User: A tryptophan stands out in the largely helical site on this target, a periplasmic heavy metal sensor from unclassified Nitrospirota.

The target sequence is: MKRWAISMLVLGTLGTPGPTSAEKPCDDYPESKRKRCETVWKRINADAASEMAQFGRTQLKRRQEGTISQEQHLRENMAFIKHSAEKRLELLSEQMGKK

The starting minibinder is: QKELSSEDLLELLEEVWELLKKGTISKAKAIYLAVLVADDFAADKDKPSKKEFVKTFKEILDYLEEQGFEEKEPPAYVKLFKTAKKLLKEIE

Predicted complex (target, then binder):
């Protein structure tokens, strides 16, 4: 229980997009396309930021109201993050293939 | 709601590590999730995957330290990083 107060304080920061390394998803592209890849990746993450912030605020409200456990919060966070990562990588591949 | 086993928690920690290595989540998000997973793991009395969990948890913390996490991230996330180090000692 002693960590729940710290968890509540930090849960609000889940809605804030953190920087994503632009280099790693783009390492698979030829050097000539890497600048374009980095630009597209930054835009994709910027576009996803509000959804990530809303997810974080929703989860914080549910924890404060006591309607989800820490375990349920963990499961939902992991599912959301994996789905978001998969969707963002798919968008990157699609937008890089357009030209 | 199903309770997460120590093996399930190890799988989740490994997934956080993979996402962090791929750069598809931020370092701040990674440490947040790692702390939640480790907190649940530390509460389990039996810990059948303890050696593997400690190895992966150390890899994440070492990576973040090498990236200058404590110098670059906001105070709230630095506090989570310090909490993660305490959890590692509790689990070891």
């Amino acid at each position: 229980m002693k960590r729940w107060a710290i968890s509540m304080l930090v849960l609000g920061t889940l809605g804030t997009p953190g920087p994503t390394s632009a280099e790693k998803p783009c390492d698979d592209y030829p050097e000539s396309k890497r600048k374009r890849c980095e630009t597209v990746w930054k835009r994709i993450n910027a576009d996803a930021a509000s959804e990530m912030a809303q997810f974080g605020r929703t989860q914080l409200k549910r924890r404060q109201e006591g309607t989800i456990s820490q375990e349920q919060h963990l499961r939902e966070n992991m599912a959301f993050i994996k789905h978001s990562a998969e969707k963002r990588l798919e968008l990157l591949s699609e937008q890089m293939g357009k030209k | 709601q199903k309770e997460l086993s120590s093996e399930d928690l190890l799988e989740l920690l490994e997934e956080v590590w993979e996402l962090l290595k791929k750069g598809t989540i931020s370092k701040a998000k990674a440490i947040y999730l790692a702390v939640l997973v480790a907190d649940d793991f530390a509460a389990d009395k039996d810990k059948p995957s303890k050696k593997e969990f400690v190895k992966t948890f150390k890899e994440i913390l070492d990576y973040l330290e090498e990236q200058g996490f404590e110098e670059k991230e906001p105070p709230a996330y630095v506090k989570l990083f310090k909490t993660a180090k305490k959890l590692l000692k509790e689990i070891e």

What kind of evidence is there for its mutants?

Expert: Every structure and binding outcome here comes from computational prediction, with nothing measured. Each mutant puts swaps into the binder of the best design so far and is compared with it.

User: What does Val16Asp + Thr83Gln do?

Expert: It is a far poorer predicted binder, with no reliable pose. Binder Val16, in helix 1, originally rests on target Met78, while Thr83, in binder helix 4, has no steady partner. Burying a charge against methionine is the likelier problem.

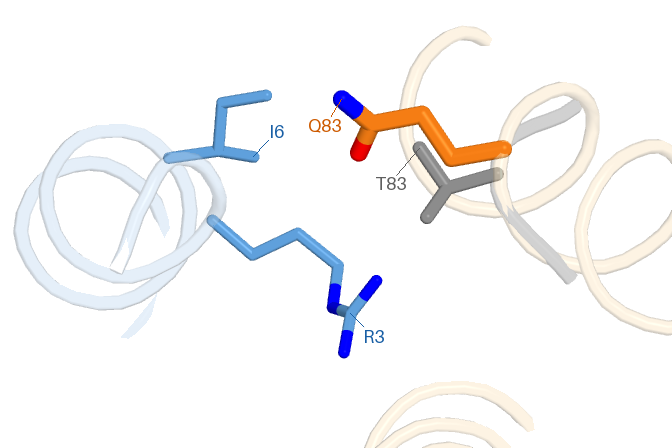
Thr83Gln is overlaid on the earlier pose, old side chain gray and new orange, with target Arg3 and Ile6 in blue. These views use one predicted model apiece and draw its polar contacts as dashes; the description keeps to bonds found in a majority of the models.

User: And Glu15Ile + Leu80Phe?

Expert: The pair is predicted to diminish binding sharply. It removes binder Glu15's salt bridge to target Lys82 and enlarges the side chain against target Val10. Either could matter, but the mutant cannot be placed confidently.

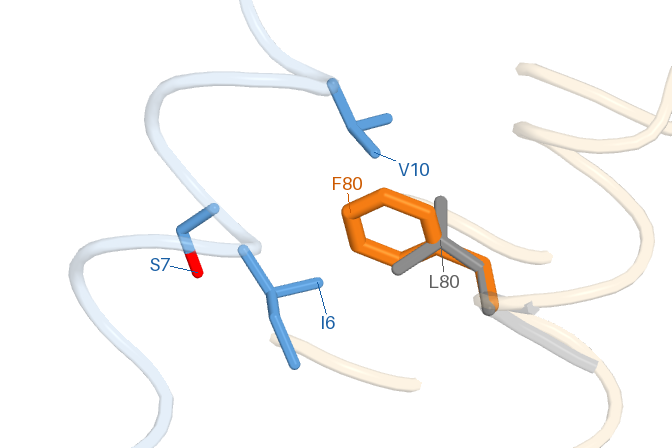
Leu80Phe is overlaid on the earlier pose beside target Ile6, Ser7 and Val10.

User: How about Ser26Thr + Lys29Glu?

Expert: This is predicted to boost binding greatly and becomes the best design so far. In binder helix 2, Lys29 lies against target Leu14 and Ile81; glutamate meets target Met52 and Ile81 and forms a salt bridge with target Arg88, which the new loop threonine only grazes. Charge pairing plausibly helps, though the pose also shifts, letting binder Tyr32 hydrogen-bond to target Asn77.

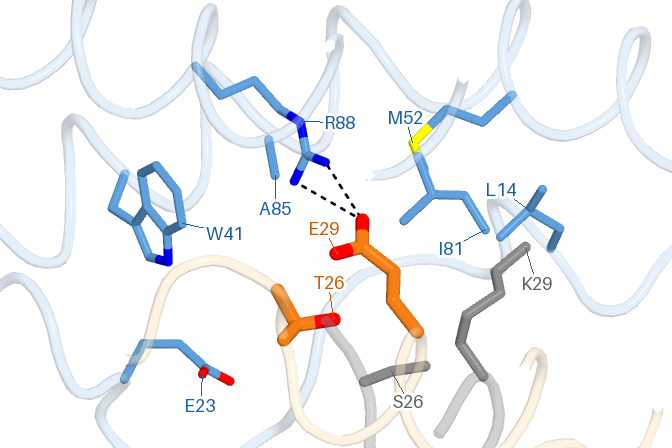
Ser26Thr + Lys29Glu appears with target Trp41, Met52, Ile81 and Arg88.

User: What comes of Gln1Asn + Glu73Met?

Expert: Predicted binding is about the same, so neither swap stays. The asparagine brushes target Gly66 and Ser69, and the methionine settles on target Pro19, which glutamate only skims. These loop contacts seem to add little.

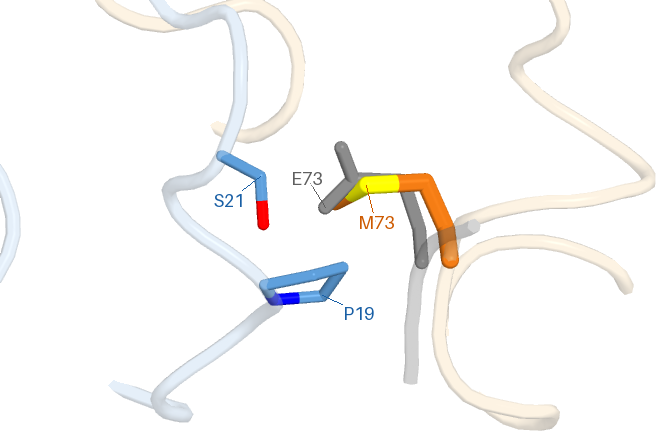
Glu73Met is shown near target Pro19 and Ser21.

User: And Glu15Met + Lys22Glu + Lys72Asp?

Expert: The set is computed to be neutral and is left behind. Binder position 15 still leans on target Met78, position 22 hardly reaches target Lys24 with either charge, and position 72 trades target Ser21 for a faint touch on Thr20.

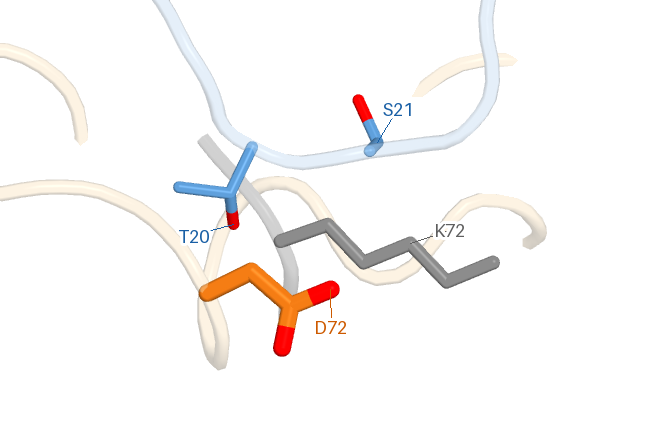
Lys72Asp is shown near target Thr20 and Ser21.

User: What about Glu29Asp + Asp44Glu?

Expert: This mutant is a better predicted binder, and both swaps carry forward. The shorter binder Asp29 gives up target Met52 but keeps Ile81 and the Arg88 bridge, while binder Ile25 gains target Ala85. Binder Glu44, in a loop, just reaches target Gln70. A snugger fit around the bridge is possible, though neither swap is tested alone.

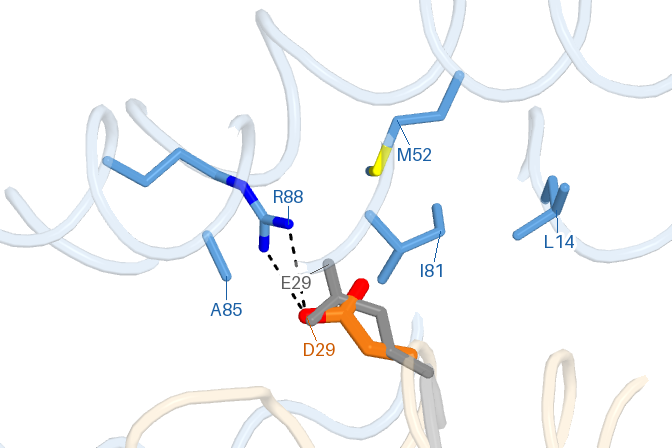
Glu29Asp appears with target Met52, Ile81, Ala85 and Arg88.

User: How does Tyr32Phe + Tyr77Ala fare?

Expert: Predicted binding hardly moves, so both tyrosines stay. Binder Phe32 keeps target Ile81 but loses the other contacts, including the Asn77 hydrogen bond. Binder Ala77, in helix 4, lets go of target Thr13 and Thr16. Neither hydroxyl looks essential, although a new bridge from binder Lys27 to target Glu23 may compensate.

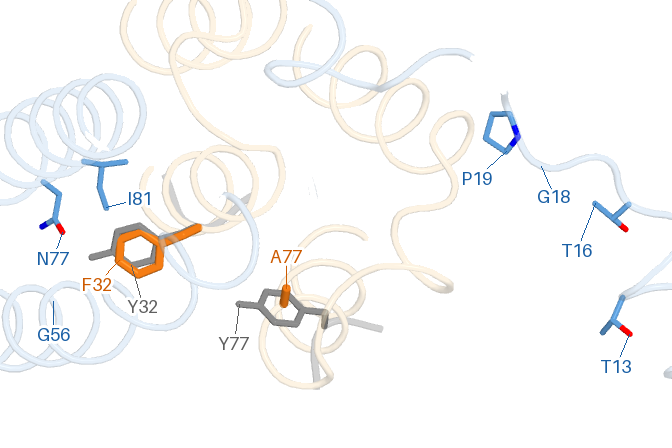
Tyr32Phe + Tyr77Ala appears with target Thr13, Thr16, Asn77 and Ile81.

User: And Glu15Asp + Leu36Phe + Leu80Met?

Expert: It is a comparable predicted binder and is not adopted. In helix 2, binder Phe36 keeps target His73 but exchanges Leu74 and Asn77 for Ser7. The aspartate nearly loses target Met78, and the methionine retains target Val10. Gains and losses may cancel.

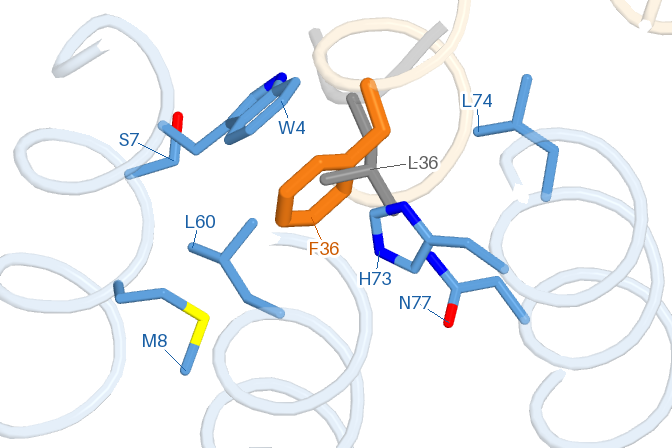
Leu36Phe is drawn with target Ser7, His73, Leu74 and Asn77.

User: What does Thr24Phe + Lys27Asn + Tyr77Leu give?

Expert: No real change is predicted, and the swaps are dropped. Binder Phe24 spreads from its loop across target Lys82, Ala85, Glu86 and Leu89, a patch threonine only skims. Binder Asn27 gains a backbone hydrogen bond with target Ser21, while the leucine loses the bond to target Thr13. More contact need not improve a prediction.

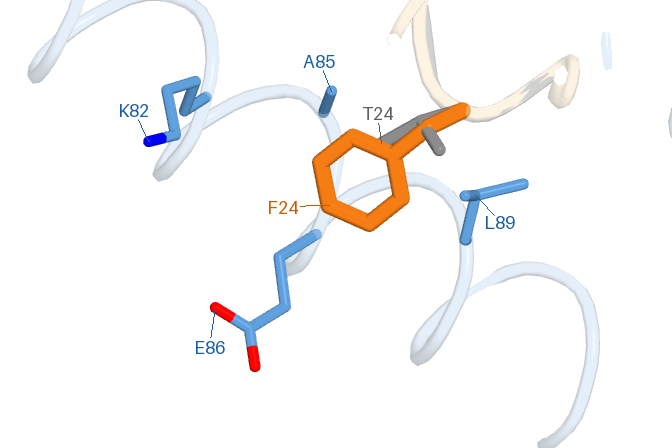
Thr24Phe is drawn with target Lys82, Ala85, Glu86 and Leu89.

User: And Ile25His + Tyr77Arg?

Expert: This pair is computed to be unfavorable. Binder His25 keeps target Ala85 and adds Lys82, while binder Arg77 hydrogen-bonds to the target backbone at Thr16 instead of Thr13. Since alanine and leucine are tolerated at 77, the cost may come from the added charge or the more polar loop residue at 25.

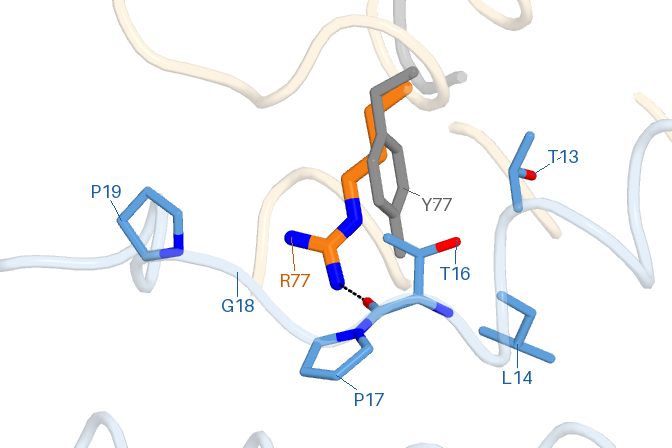
Tyr77Arg is shown with target Thr13, Leu14 and Thr16.

User: What happens with Leu4Arg + Tyr32Gln + Asp39Leu?

Expert: It is predicted to diminish binding severely. Binder position 4 loses its hold on target Gln70, Glu71 and Leu74. Glutamine scarcely reaches target Ile81, which the ring covers, and binder Leu39 forfeits the bridge to target Arg3. Lost nonpolar packing at 4 and 32 is a plausible cause.

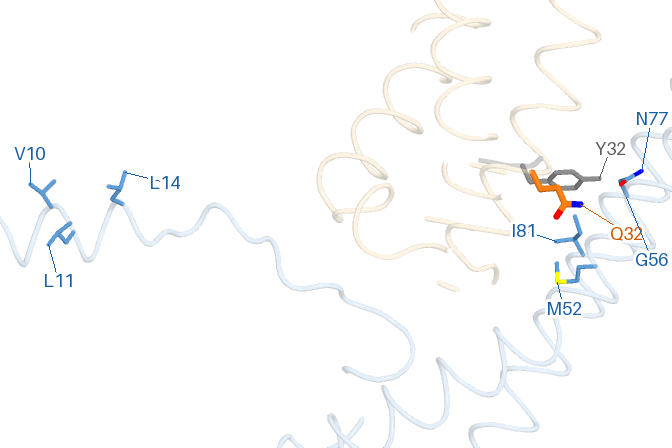
Tyr32Gln appears with target Met52, Asn77 and Ile81.

User: How about Val37Met + Lys79His?

Expert: Computed binding stays level, and neither is kept. Binder Met37 remains at the fringe of target Leu74, now grazing Met78 too, and histidine rests on target Leu9 as lysine does.

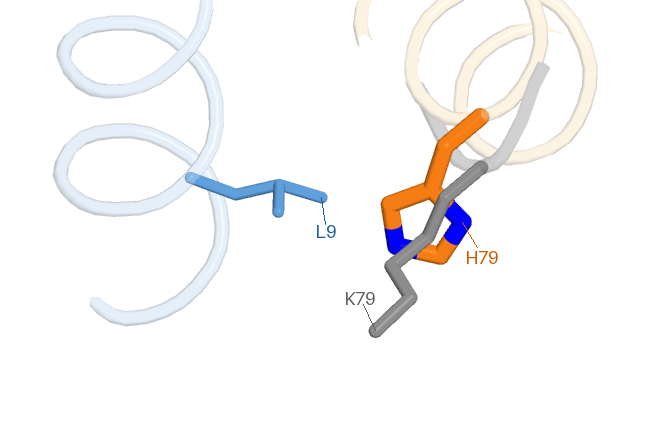
Lys79His is shown beside target Leu9.

User: And Glu3Lys + Asp8Glu + Asp39Arg?

Expert: The trio is computed to be favorable and becomes the best design so far. The swapped residues' contacts do not explain why: binder Lys3 still only brushes target Gln70, position 8 has no steady partner, and position 39 loses target Arg3, Ile6 and Ser7. The benefit may be indirect, as binder Lys2 gains a backbone hydrogen bond with target Glu71, and binder Lys27 and Lys72 both pair with target Glu23.

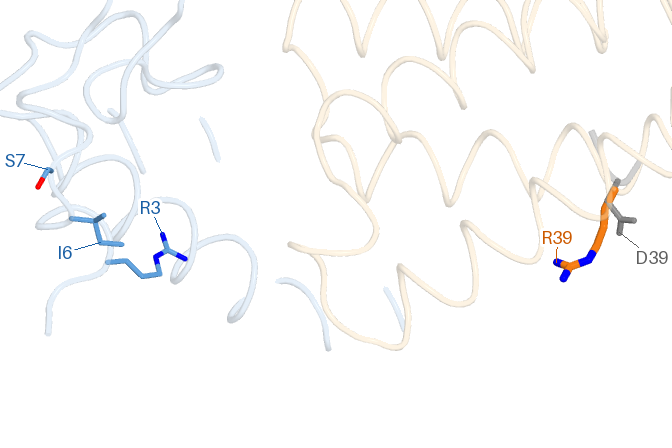
Asp39Arg is drawn with target Arg3, Ile6 and Ser7.

User: What does Lys3Gln + Gly23Tyr + Asp29Arg do?

Expert: The result is a much poorer predicted binder, lacking a trustworthy pose. Binder Lys3 and Gly23 have only glancing contacts, whereas Asp29 pairs with target Arg88. Setting arginine against arginine probably hurts, though replacing a loop glycine could also strain the binder.

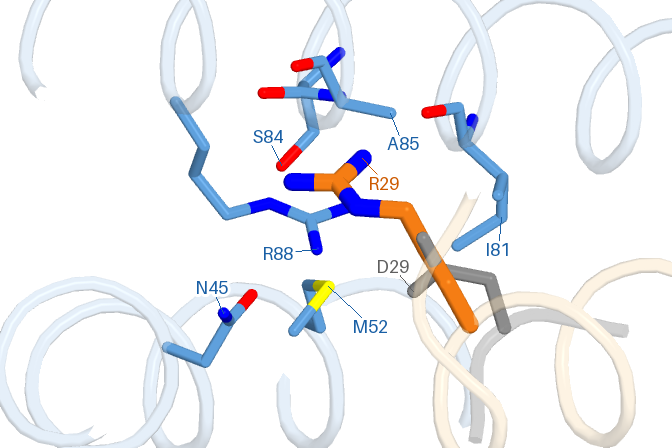
Asp29Arg is overlaid on the earlier pose near target Met52, Ile81 and Arg88.

User: And Lys21Tyr + Lys22Trp?

Expert: Predicted binding is essentially unchanged, so the lysines remain. At the end of helix 1, binder position 21 keeps its backbone hydrogen bond with target Lys24, and the tryptophan only grazes that residue. Neither ring finds new packing.

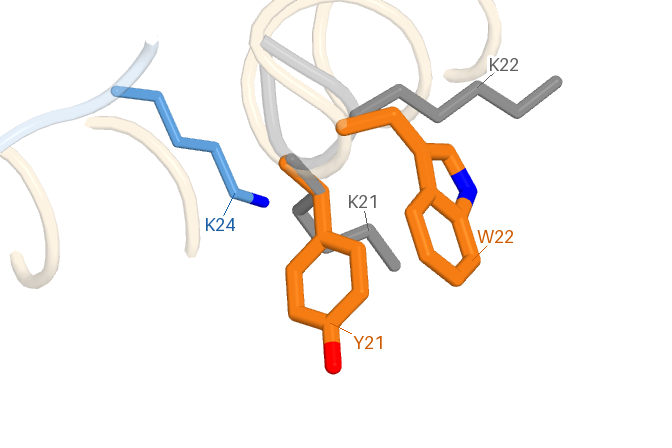
Lys21Tyr + Lys22Trp is shown beside target Lys24.

User: How does Leu33Tyr + Asp40Ile fare?

Expert: These helix 2 swaps are predicted to diminish binding. Binder Tyr33 keeps target Asn77, Met78 and Ile81 and adds a hydrogen bond to the Leu74 backbone, but binder Val16 loses target Met78. Isoleucine retains target Gln70 and Leu74 without aspartate's bridge to Arg63. Crowding or the lost charge pair could be responsible.

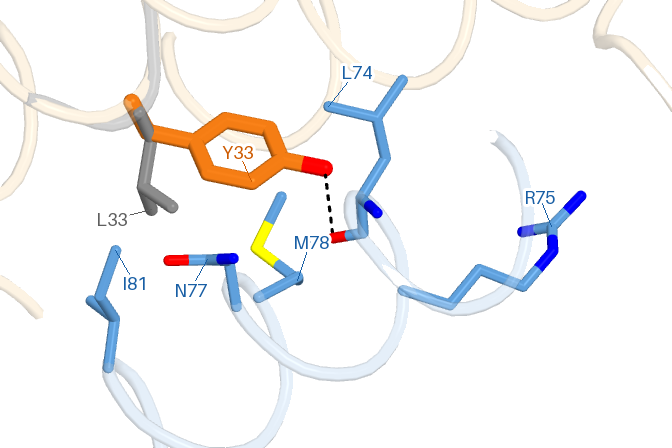
Leu33Tyr appears with target Leu74, Asn77, Met78 and Ile81.

User: What about Glu15Val + Asp29Tyr?

Expert: It is computed to be strongly unfavorable. Binder Val15 loses target Met78, and the pose shifts. The tyrosine lies on target Leu14 and Ile81 and hydrogen-bonds to Asn77, but the bridge to target Arg88 is gone, again suggesting that the acid matters.

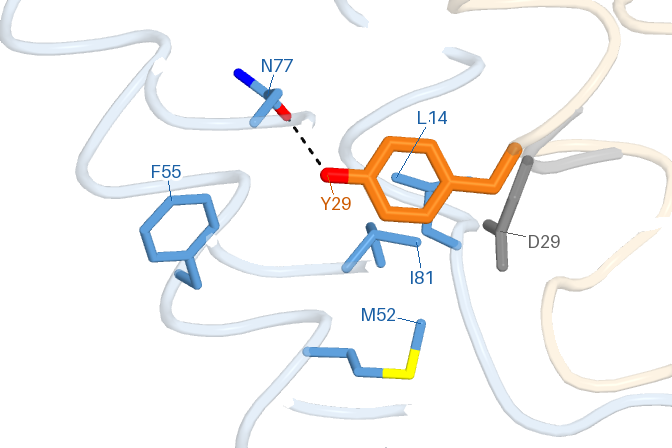
Asp29Tyr is shown with the old binder laid onto the new pose, near target Leu14, Asn77 and Ile81.

User: Which design is best overall?

Expert: The one carrying Glu3Lys + Asp8Glu + Ser26Thr + Lys29Asp + Asp39Arg + Asp44Glu. It is a far better predicted binder than the start, with a confidently modelled interface in which binder Thr26 rests on the site's tryptophan, Trp41.

Its sequence is: QKKLSSEELLELLEEVWELLKKGTITKADAIYLAVLVARDFAAEKDKPSKKEFVKTFKEILDYLEEQGFEEKEPPAYVKLFKTAKKLLKEIE

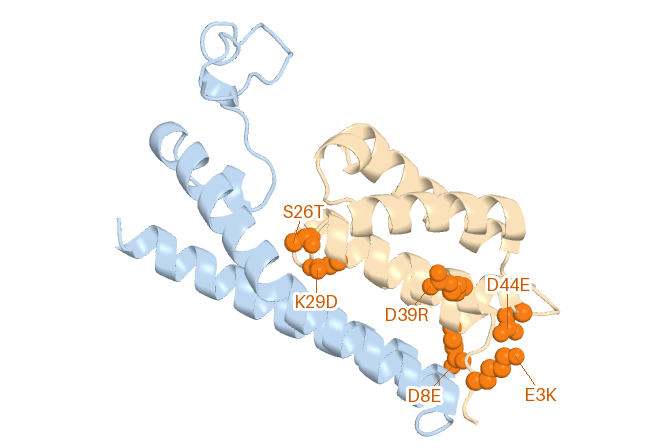
The whole final complex shows the target in pale blue and the binder in pale orange, with side chains that differ from the start as orange spheres.

User: So what does this target want from a binder?

Expert: The predictions favor an acid at binder position 29, beside target Ile81 and paired with Arg88. They also favor nonpolar cover along target Leu74, Met78 and Ile81, supplied by binder Leu4, Leu12, Val16, Leu33 and an aromatic ring at 32. Around that strip, the best design sets binder Ile25 on target Ala85, binder Asp40 against target Arg63, and binder Lys27 and Lys72 against target Glu23.

Because the swaps come in groups, single-position lessons are inferences. The predictions favor avoiding basic or aromatic residues at binder position 29, charge at 4 or 16, loss of the ring at 32, and extra bulk at 33 combined with loss of the acid at 40. Larger rings at 21, 22 or 24 bring no predicted gain.